# Nanobody substitutions against a bacterial peptidase A2 domain-containing protein

The starting design is a 118-residue nanobody, numbered sequentially along its chain, and its target is a bacterial peptidase A2 domain-containing protein. All structures and outcomes here are computed predictions, with no assay behind them.

Target sequence: MTKILYTIDRQSGVGMPLVDLKLSKGPKGLTVSALVDSGASLNILPMDVGLELGLVWEEQNYVIDLGGMLQGVQAYGVVLEAQIGDSPPTHLAFAWVNRPSSQIRTLLGQVNFFQEYDVYFYGSEQAFEIKPKSA

Starting nanobody: QVQLQESGGGLVQAGGSLRLSCAASGSLSSFVLAGWYRQAPGKEREFVAAIFFDDTTKYADSVKGRFTISRDNAKNTVYLQMNSLKPEDTAVYYCAVFGFDPNSPAYWGQGTQVTVSS

Predicted structure:
Amino acid sequence: MTKILYTIDRQSGVGMPLVDLKLSKGPKGLTVSALVDSGASLNILPMDVGLELGLVWEEQNYVIDLGGMLQGVQAYGVVLEAQIGDSPPTHLAFAWVNRPSSQIRTLLGQVNFFQEYDVYFYGSEQAFEIKPKSA
Amino acid sequence: QVQLQESGGGLVQAGGSLRLSCAASGSLSSFVLAGWYRQAPGKEREFVAAIFFDDTTKYADSVKGRFTISRDNAKNTVYLQMNSLKPEDTAVYYCAVFGFDPNSPAYWGQGTQVTVSS
């Protein structure tokens, strides 16, 4: 796996561990910039990203209760194929939330991104590394 | 609160089959995925198989084509059908469930021993 430089937020100047995440559902796919967040308990998918993948909000039936900053926000569980760089694709489960990507990032959290990948943070270098866990 | 209980382990000859069961004391419908993990003596626990809430399945490369994960939501039970067993499959097998709700933490079973003799 290749070391990834932090992305500098232009307003704050703070580096963030953002990774290009290729998402697909059936024939539809797109790449999003996702925040690797070991403090998040779950993966989050914004409303418009799911719509672009062909997900239909009114057809979802796996209701998710969100906590913390998203308490009270409507969400459904969805499973997507995800790929980082040239690593093998895997399945990630997301809470698909009723918030647009203009308000919330795609997040990669403990369930289940960190179950599929080991992440190494090199803060002094403003970089991090993602490795798929061996079978 | 969910409690998980594995059963179906035991001693089996190489090439044989076992079916593991994982009975949950509560509803499995609130969890994003359920899975099987195993730990052999002197080794770290490793992933075996998972089933997502939408019935998507995932397998470790070492068990693909030999093991099948399934579930029965009416019985709150997850199964692992293990065929063509090898001595290398000898381990304690753990059932686990993982949820989206931050107030519903991950739950693990106590484990069941599988021993595959040559």
């Amino acid at each position: 796996m290749t070391k990834i430089l932090y992305t500098i937020d232009r307003q704050s100047g703070v580096g963030m561990p953002l990774v290009d995440l290729k998402l697909s559902k059936g024939p539809k796919g797109l790449t999003v910039s996702a925040l690797v967040d070991s403090g998040a308990s779950l993966n989050i998918l914004p409303m418009d990203v799911g719509l672009e993948l062909g997900l239909v909000w009114e057809e979802q039936n796996y209701v998710i209760d969100l906590g913390g900053m998203l308490q009270g926000v409507q969400a459904y569980g969805v499973v997507l194929e995800a790929q980082i760089g040239d690593s093998p694709p895997t399945h990630l489960a997301f809470a698909w939330v009723n918030r647009p990507s203009s308000q919330i990032r795609t997040l990669l959290g403990q369930v289940n991104f960190f179950q599929e990948y080991d992440v190494y943070f090199y803060g002094s270098e403003q970089a991090f590394e993602i490795k798929p866990k061996s079978a | 609160q969910v409690q998980l209980q594995e059963s179906g382990g035991g001693l089996v000859q190489a090439g044989g089959s076992l079916r593991l069961s994982c009975a949950a004391s509560g509803s499995l419908s609130s969890f994003v995925l359920a899975g099987w993990y195993r730990q052999a003596p002197g080794k770290e626990r490793e992933f075996v198989a998972a089933i997502f809430f939408d019935d998507t399945t995932k397998y470790a490369d070492s068990v693909k084509g030999r093991f099948t994960i399934s579930r029965d939501n009416a019985k709150n039970t997850v199964y692992l059908q293990m065929n063509s067993l090898k001595p290398e499959d000898t381990a304690v097998y753990y059932c686990a469930v993982f949820g989206f709700d931050p107030n519903s933490p991950a739950y693990w079973g106590q484990g069941t021993q599988v021993t595959v003799s040559s």

In CDR1, S29 and F31 make backbone hydrogen bonds with target Y62, while V32 and L33 rest on target V111 and N112. CDR2 residues F52, F53, D54 and T56 cover the target strands around V79 and H91, and the nanobody's K58 reaches target T90 and E116. In CDR3, F98 lies against target V111 and Q115, and F100 against target L42, Y62, I64, A93 and F94.

Each round changes the running best, initially this design. Substitutions always refer to the nanobody.

## Round 1: D54→E and G99→L

D54 in CDR2 rests on target V79, and G99 in CDR3 grazes target V111. With both replaced, the modelled interaction gets much weaker.

No reliable pose emerges. Both side chains grow, so crowding is plausible, but either could be responsible.

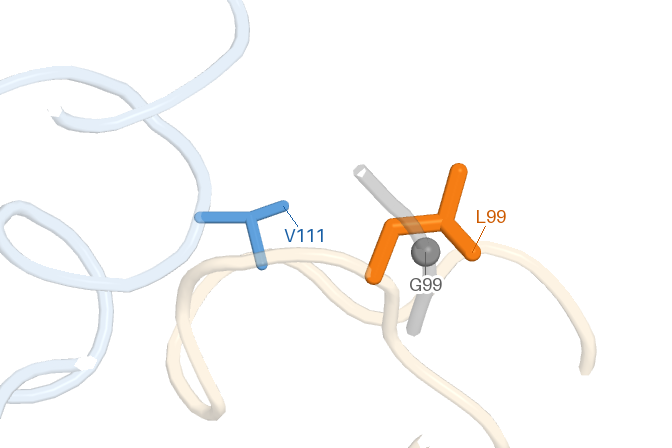
G99→L near target V111, with the variant laid onto the earlier pose; close-ups show old side chains in gray, new ones in orange and target residues in blue. Only one of the repeated predictions is pictured each time, with dashes for its possible hydrogen bonds; the text counts only contacts that most of the models share.

## Round 2: F31→Y and F100→L

F31 bonds through its backbone to target Y62, and the F100 ring touches a largely hydrophobic patch including target L42, I64 and F94. The pair scores below the running best.

The variant cannot be placed with confidence, so neither the added hydroxyl nor the lost ring can be singled out.

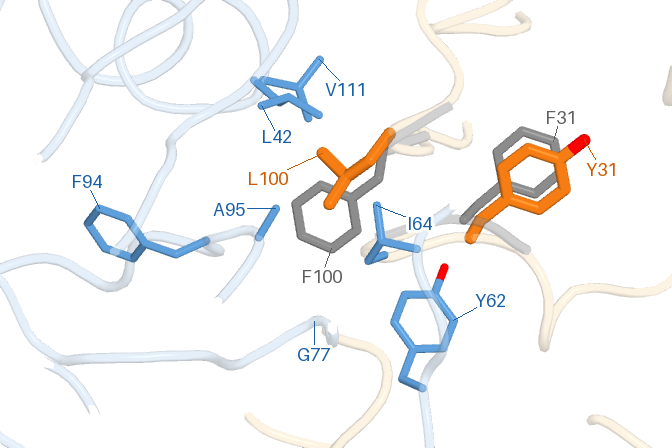
F100→L and F31→Y with target L42, Y62, I64, F94 and nearby residues.

## Round 3: F31→Y

Now only F31, with its backbone bond to target Y62, changes. The variant scores about level with the running best, which stays in place.

Y31 keeps that bond. A contact made through the main chain probably has little use for an extra hydroxyl on the ring.

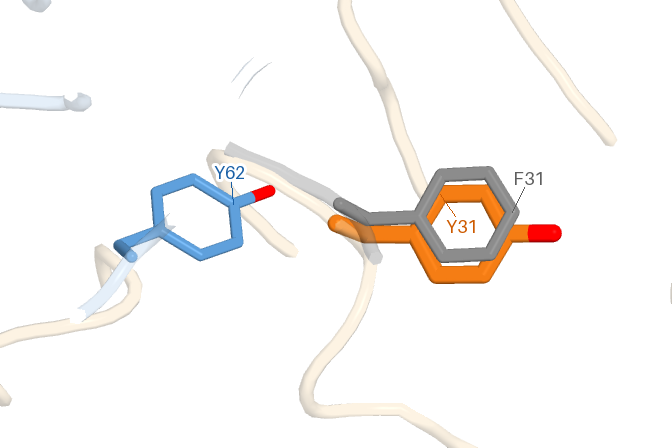
F31→Y beside target Y62.

## Round 4: D54→W

Tryptophan replaces the small, acidic D54, which lies against target V79. The result scores far below the running best.

There is no dependable pose. Although valine is a hydrophobic neighbor, an indole may be too large here, or aspartate may help shape the CDR2 turn.

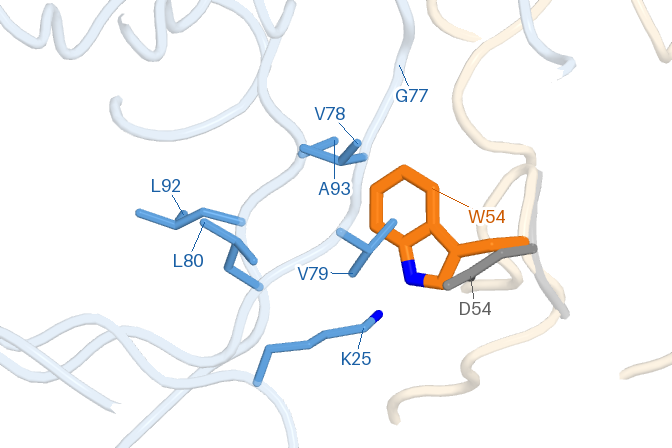
D54→W near target G77, V78, V79 and L80, with the variant laid onto the earlier pose.

## Round 5: F100→L

F100, touching target L42, Y62, I64, A93 and F94, becomes leucine on its own. The modelled interaction gets much stronger, and this becomes the running best.

L100 holds no consistent contact with the target. Instead, the nanobody's P102 now meets target D65 and L66, while its T56 leaves target V79. Removing the ring may let CDR3 settle more comfortably. The contacts do not explain why the same substitution fared poorly alongside the apparently neutral F31→Y.

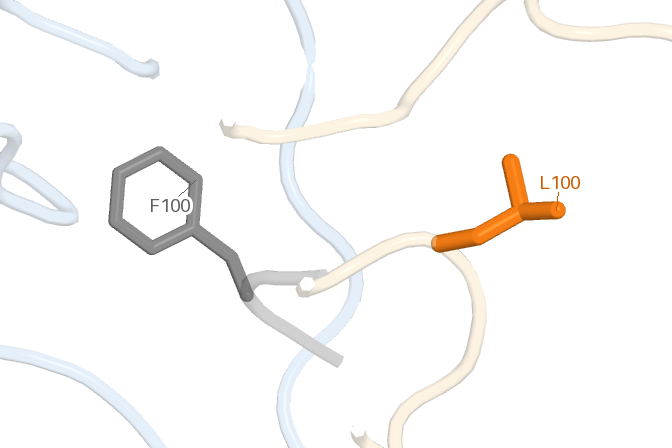
F100→L, with the old binder laid onto the new pose and no target residue close enough to draw.

## Round 6: S30→V and P105→S

In the running best, S30 in CDR1 makes a backbone hydrogen bond with target Y62, and P105 in CDR3 brushes target S41 and V111. This variant scores higher, and both substitutions are carried forward.

V30 rests on target I64, a natural pairing of branched hydrophobic side chains, while S105 only skims target V111. The nanobody's L100 now meets target S41 and L42, and its T56 returns to target V79. Its P102 leaves target D65 and L66, and its D61 leaves target A135. Valine's packing or a more flexible CDR3 could account for the gain, but their effects are not separated.

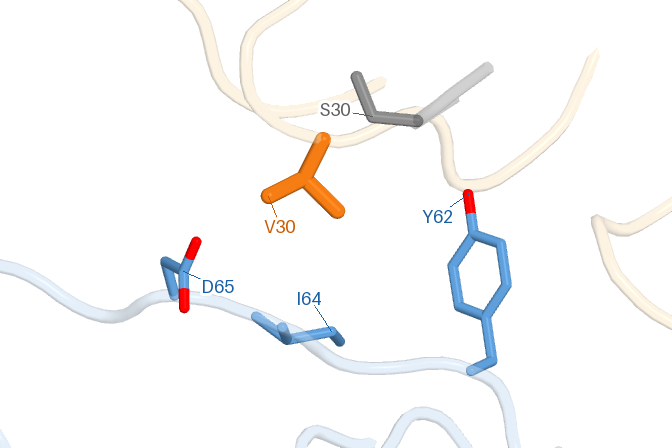
S30→V near target Y62, I64 and D65, with the old binder laid onto the new pose.

## Round 7: L33→G

L33 in CDR1 now makes only glancing contact with target V111, N112 and Q115. With glycine there, the modelled interaction weakens sharply.

No convincing pose remains. Such light contacts hardly explain the loss, so leucine may instead brace the nanobody's own loops, which glycine would leave looser.

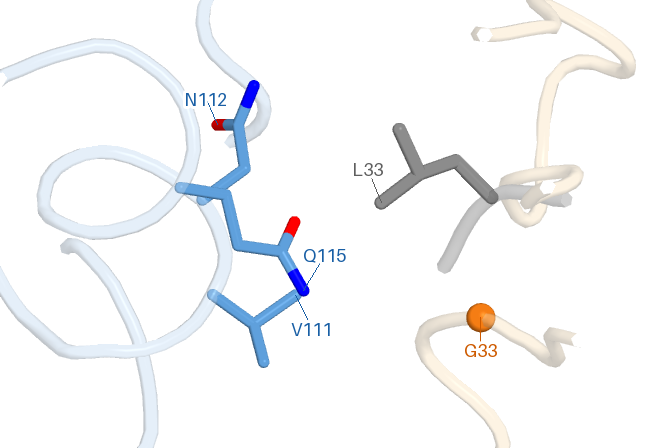
L33→G near target V111, N112 and Q115.

## Round 8: K58→W and F98→Y

K58 in CDR2 has a hydrogen bond to target T90 and a salt bridge to target E116, while F98 in CDR3 leans on target Q115. Together the substitutions score far below the running best.

The pose is uncertain. One change removes a positive charge and the other makes a ring more polar, and either could matter.

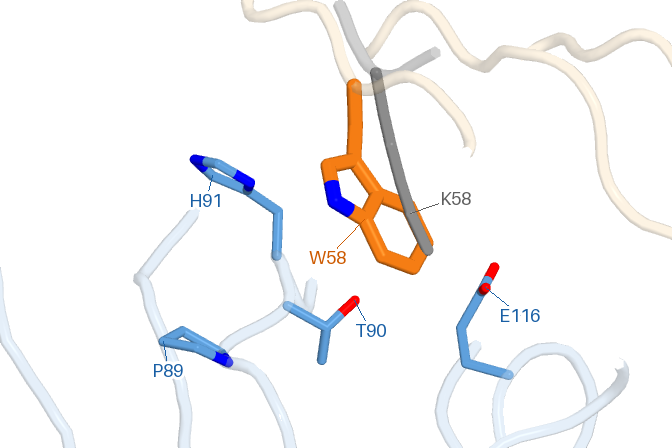
K58→W with target P89, T90, H91 and E116.

## Round 9: K58→W

K58, the partner of target T90 and E116, is replaced alone. The modelled interaction becomes much weaker.

Again no trustworthy pose appears, and this substitution is enough to cause a large loss. Tryptophan cannot form a salt bridge with glutamate, which suggests that lysine's charge and flexible reach matter here.

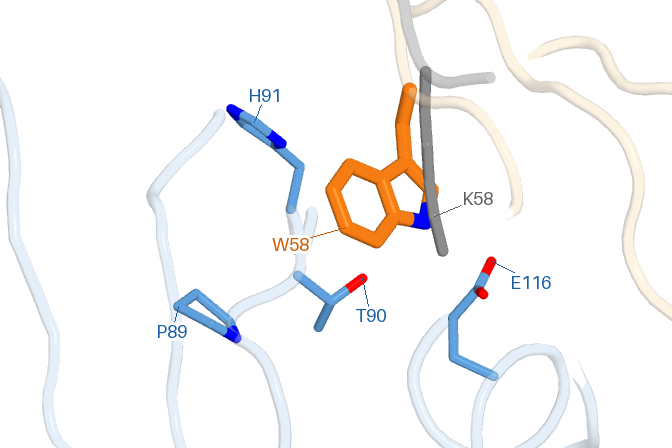
K58→W alone, beside target P89, T90, H91 and E116.

## Round 10: F98→Y and S105→Y

Two CDR3 residues become tyrosine: F98, against target Q115, and S105, at the fringe of target V111. The design scores well below the running best, a large drop.

Y98 touches target V111 and Q115, and Y105 reaches target S41 and Q110, so the added contacts bring no net benefit. A poorly accommodated hydroxyl at 98 or excess bulk at 105 might be the reason.

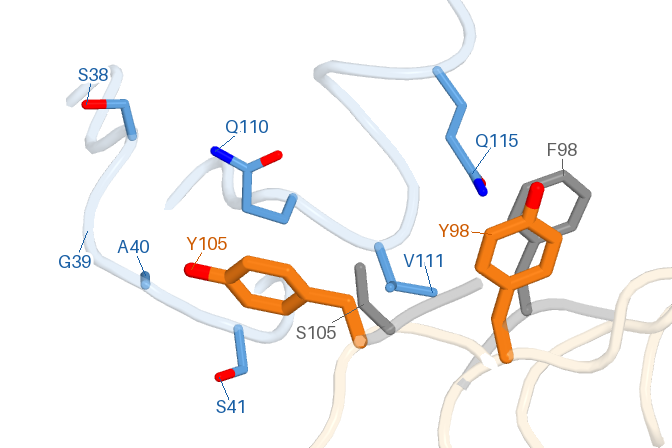
S105→Y and F98→Y among target S41, Q110, V111, Q115 and their neighbors.

## Round 11: T56→S and F98→Y

T56 in CDR2 sits on target V79 and H91, and F98 on target Q115. Changing both leaves the modelled interaction far weaker.

The placement is unreliable. Serine lacks a methyl group that may suit target V79. F98→Y has now appeared in three poor variants, which makes it suspect, though never by itself.

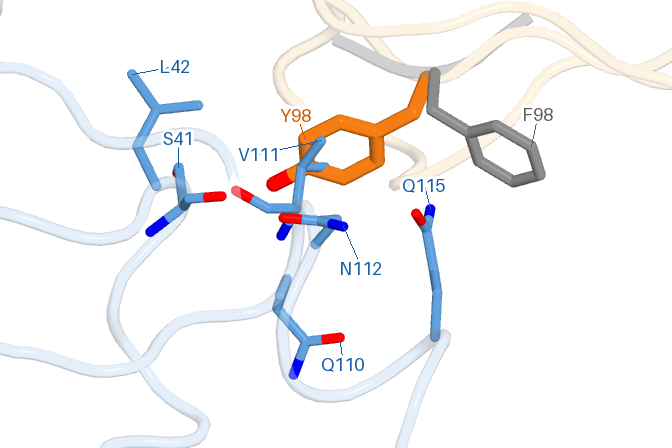
F98→Y near target V111, N112 and Q115, with the variant laid onto the earlier pose.

## Round 12: G99→A

G99, just within reach of target V111, gains a methyl group. The variant scores below the running best.

A99 has the same faint contact, so the interface offers no clear explanation. CDR3 may need glycine's backbone freedom or lack of bulk, which would also fit the G99→L variant.

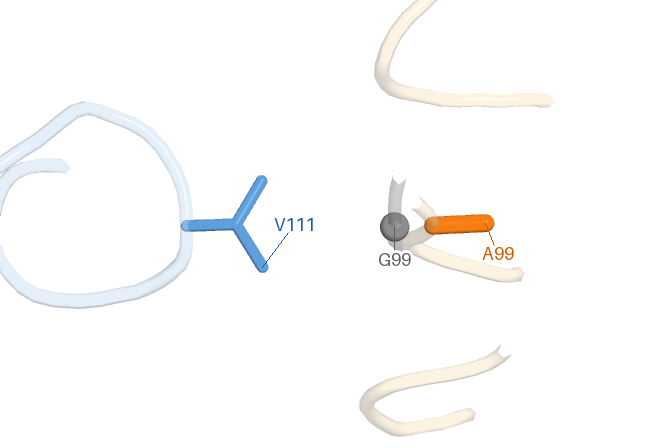
G99→A beside target V111.

## Round 13: L33→I and D54→L

L33 lightly touches target V111, N112 and Q115, and D54 lies on target V79. The modelled interaction comes out much weaker.

No pose is well supported. Isoleucine branches nearer the backbone and may fit poorly at 33, while leucine at 54 gives up a polar group that could steady the turn. Their shares of the loss are unknown.

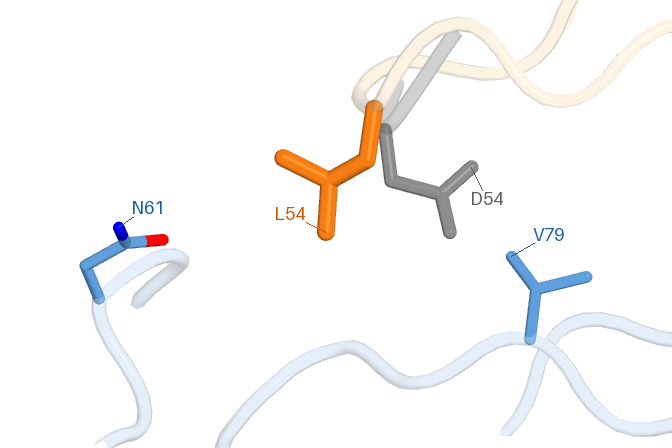
D54→L near target N61 and V79, with the variant laid onto the earlier pose.

## Round 14: K58→W and S105→Y

Aromatic residues replace K58, bonded to target T90 and E116, and S105, which grazes target V111. This combination scores far below the running best.

W58 lies on target T90 and H91 without the hydrogen bond or salt bridge. Y105 meets target Q110 and V111, and the nanobody's V30 loses target I64. Ring packing apparently does not make up for lysine's polar contacts, although Y105 may also contribute to the drop.

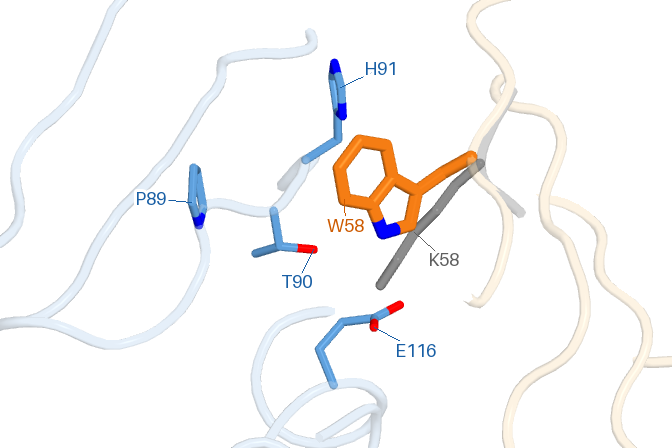
K58→W alongside target P89, T90, H91 and E116.

## Round 15: T56→R and L100→F

T56 contacts target V79 and H91, and L100 contacts target S41 and L42. With arginine at 56 and the original phenylalanine at 100, the modelled interaction gets much weaker.

The variant has no secure pose. Restoring the ring plausibly undoes the gain of round 5, and a long, charged arginine may also suit target V79 poorly.

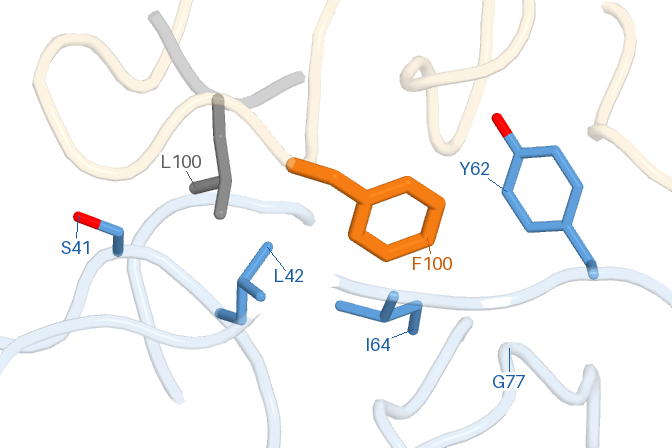
L100→F near target S41, L42, Y62, I64 and G77.

## The overall best design

The best design comes from round 6 and carries S30→V, F100→L and P105→S. Its predicted interaction is much stronger than the starting design's, with moderate confidence in the interface.

Final nanobody: QVQLQESGGGLVQAGGSLRLSCAASGSLSVFVLAGWYRQAPGKEREFVAAIFFDDTTKYADSVKGRFTISRDNAKNTVYLQMNSLKPEDTAVYYCAVFGLDPNSSAYWGQGTQVTVSS

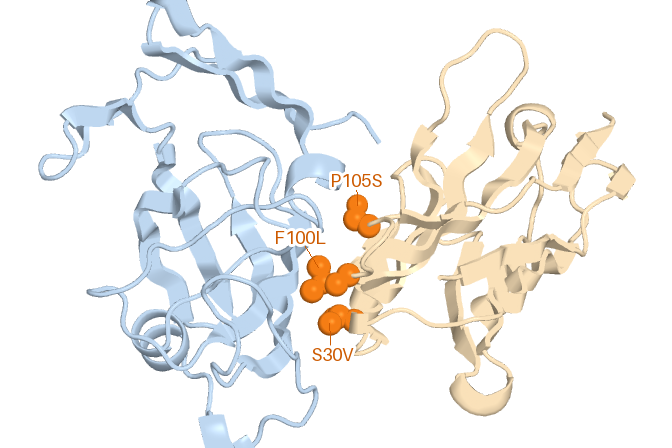
The whole final complex, with the target pale blue, the binder pale orange and side chains that differ from the start as orange spheres.

## What this target wants from a binder

The predictions favor a CDR2 that covers the target strands around V79 and H91, with aromatic F52 and F53 (both left unvaried) and compact D54 and T56. They also favor lysine at binder position 58, paired with target T90 and E116.

On the target's loops, the favored design sets hydrophobic V30 against target I64, V32 against target V111 and L100 against target S41 and L42. Leucine over phenylalanine at 100 is the clearest single gain. Binder position 31 reaches target Y62 through its backbone and, changed alone, accepts either phenylalanine or tyrosine. The binder's F98 covers target Q115, and its L33 and G99 appear worth keeping despite their faint contacts.

The predictions argue most directly against tryptophan at binder positions 54 and 58, glycine at 33 and alanine at 99. Tyrosine at 98 or 105 and replacements at 56 also look unfavorable, though that evidence comes only from paired substitutions.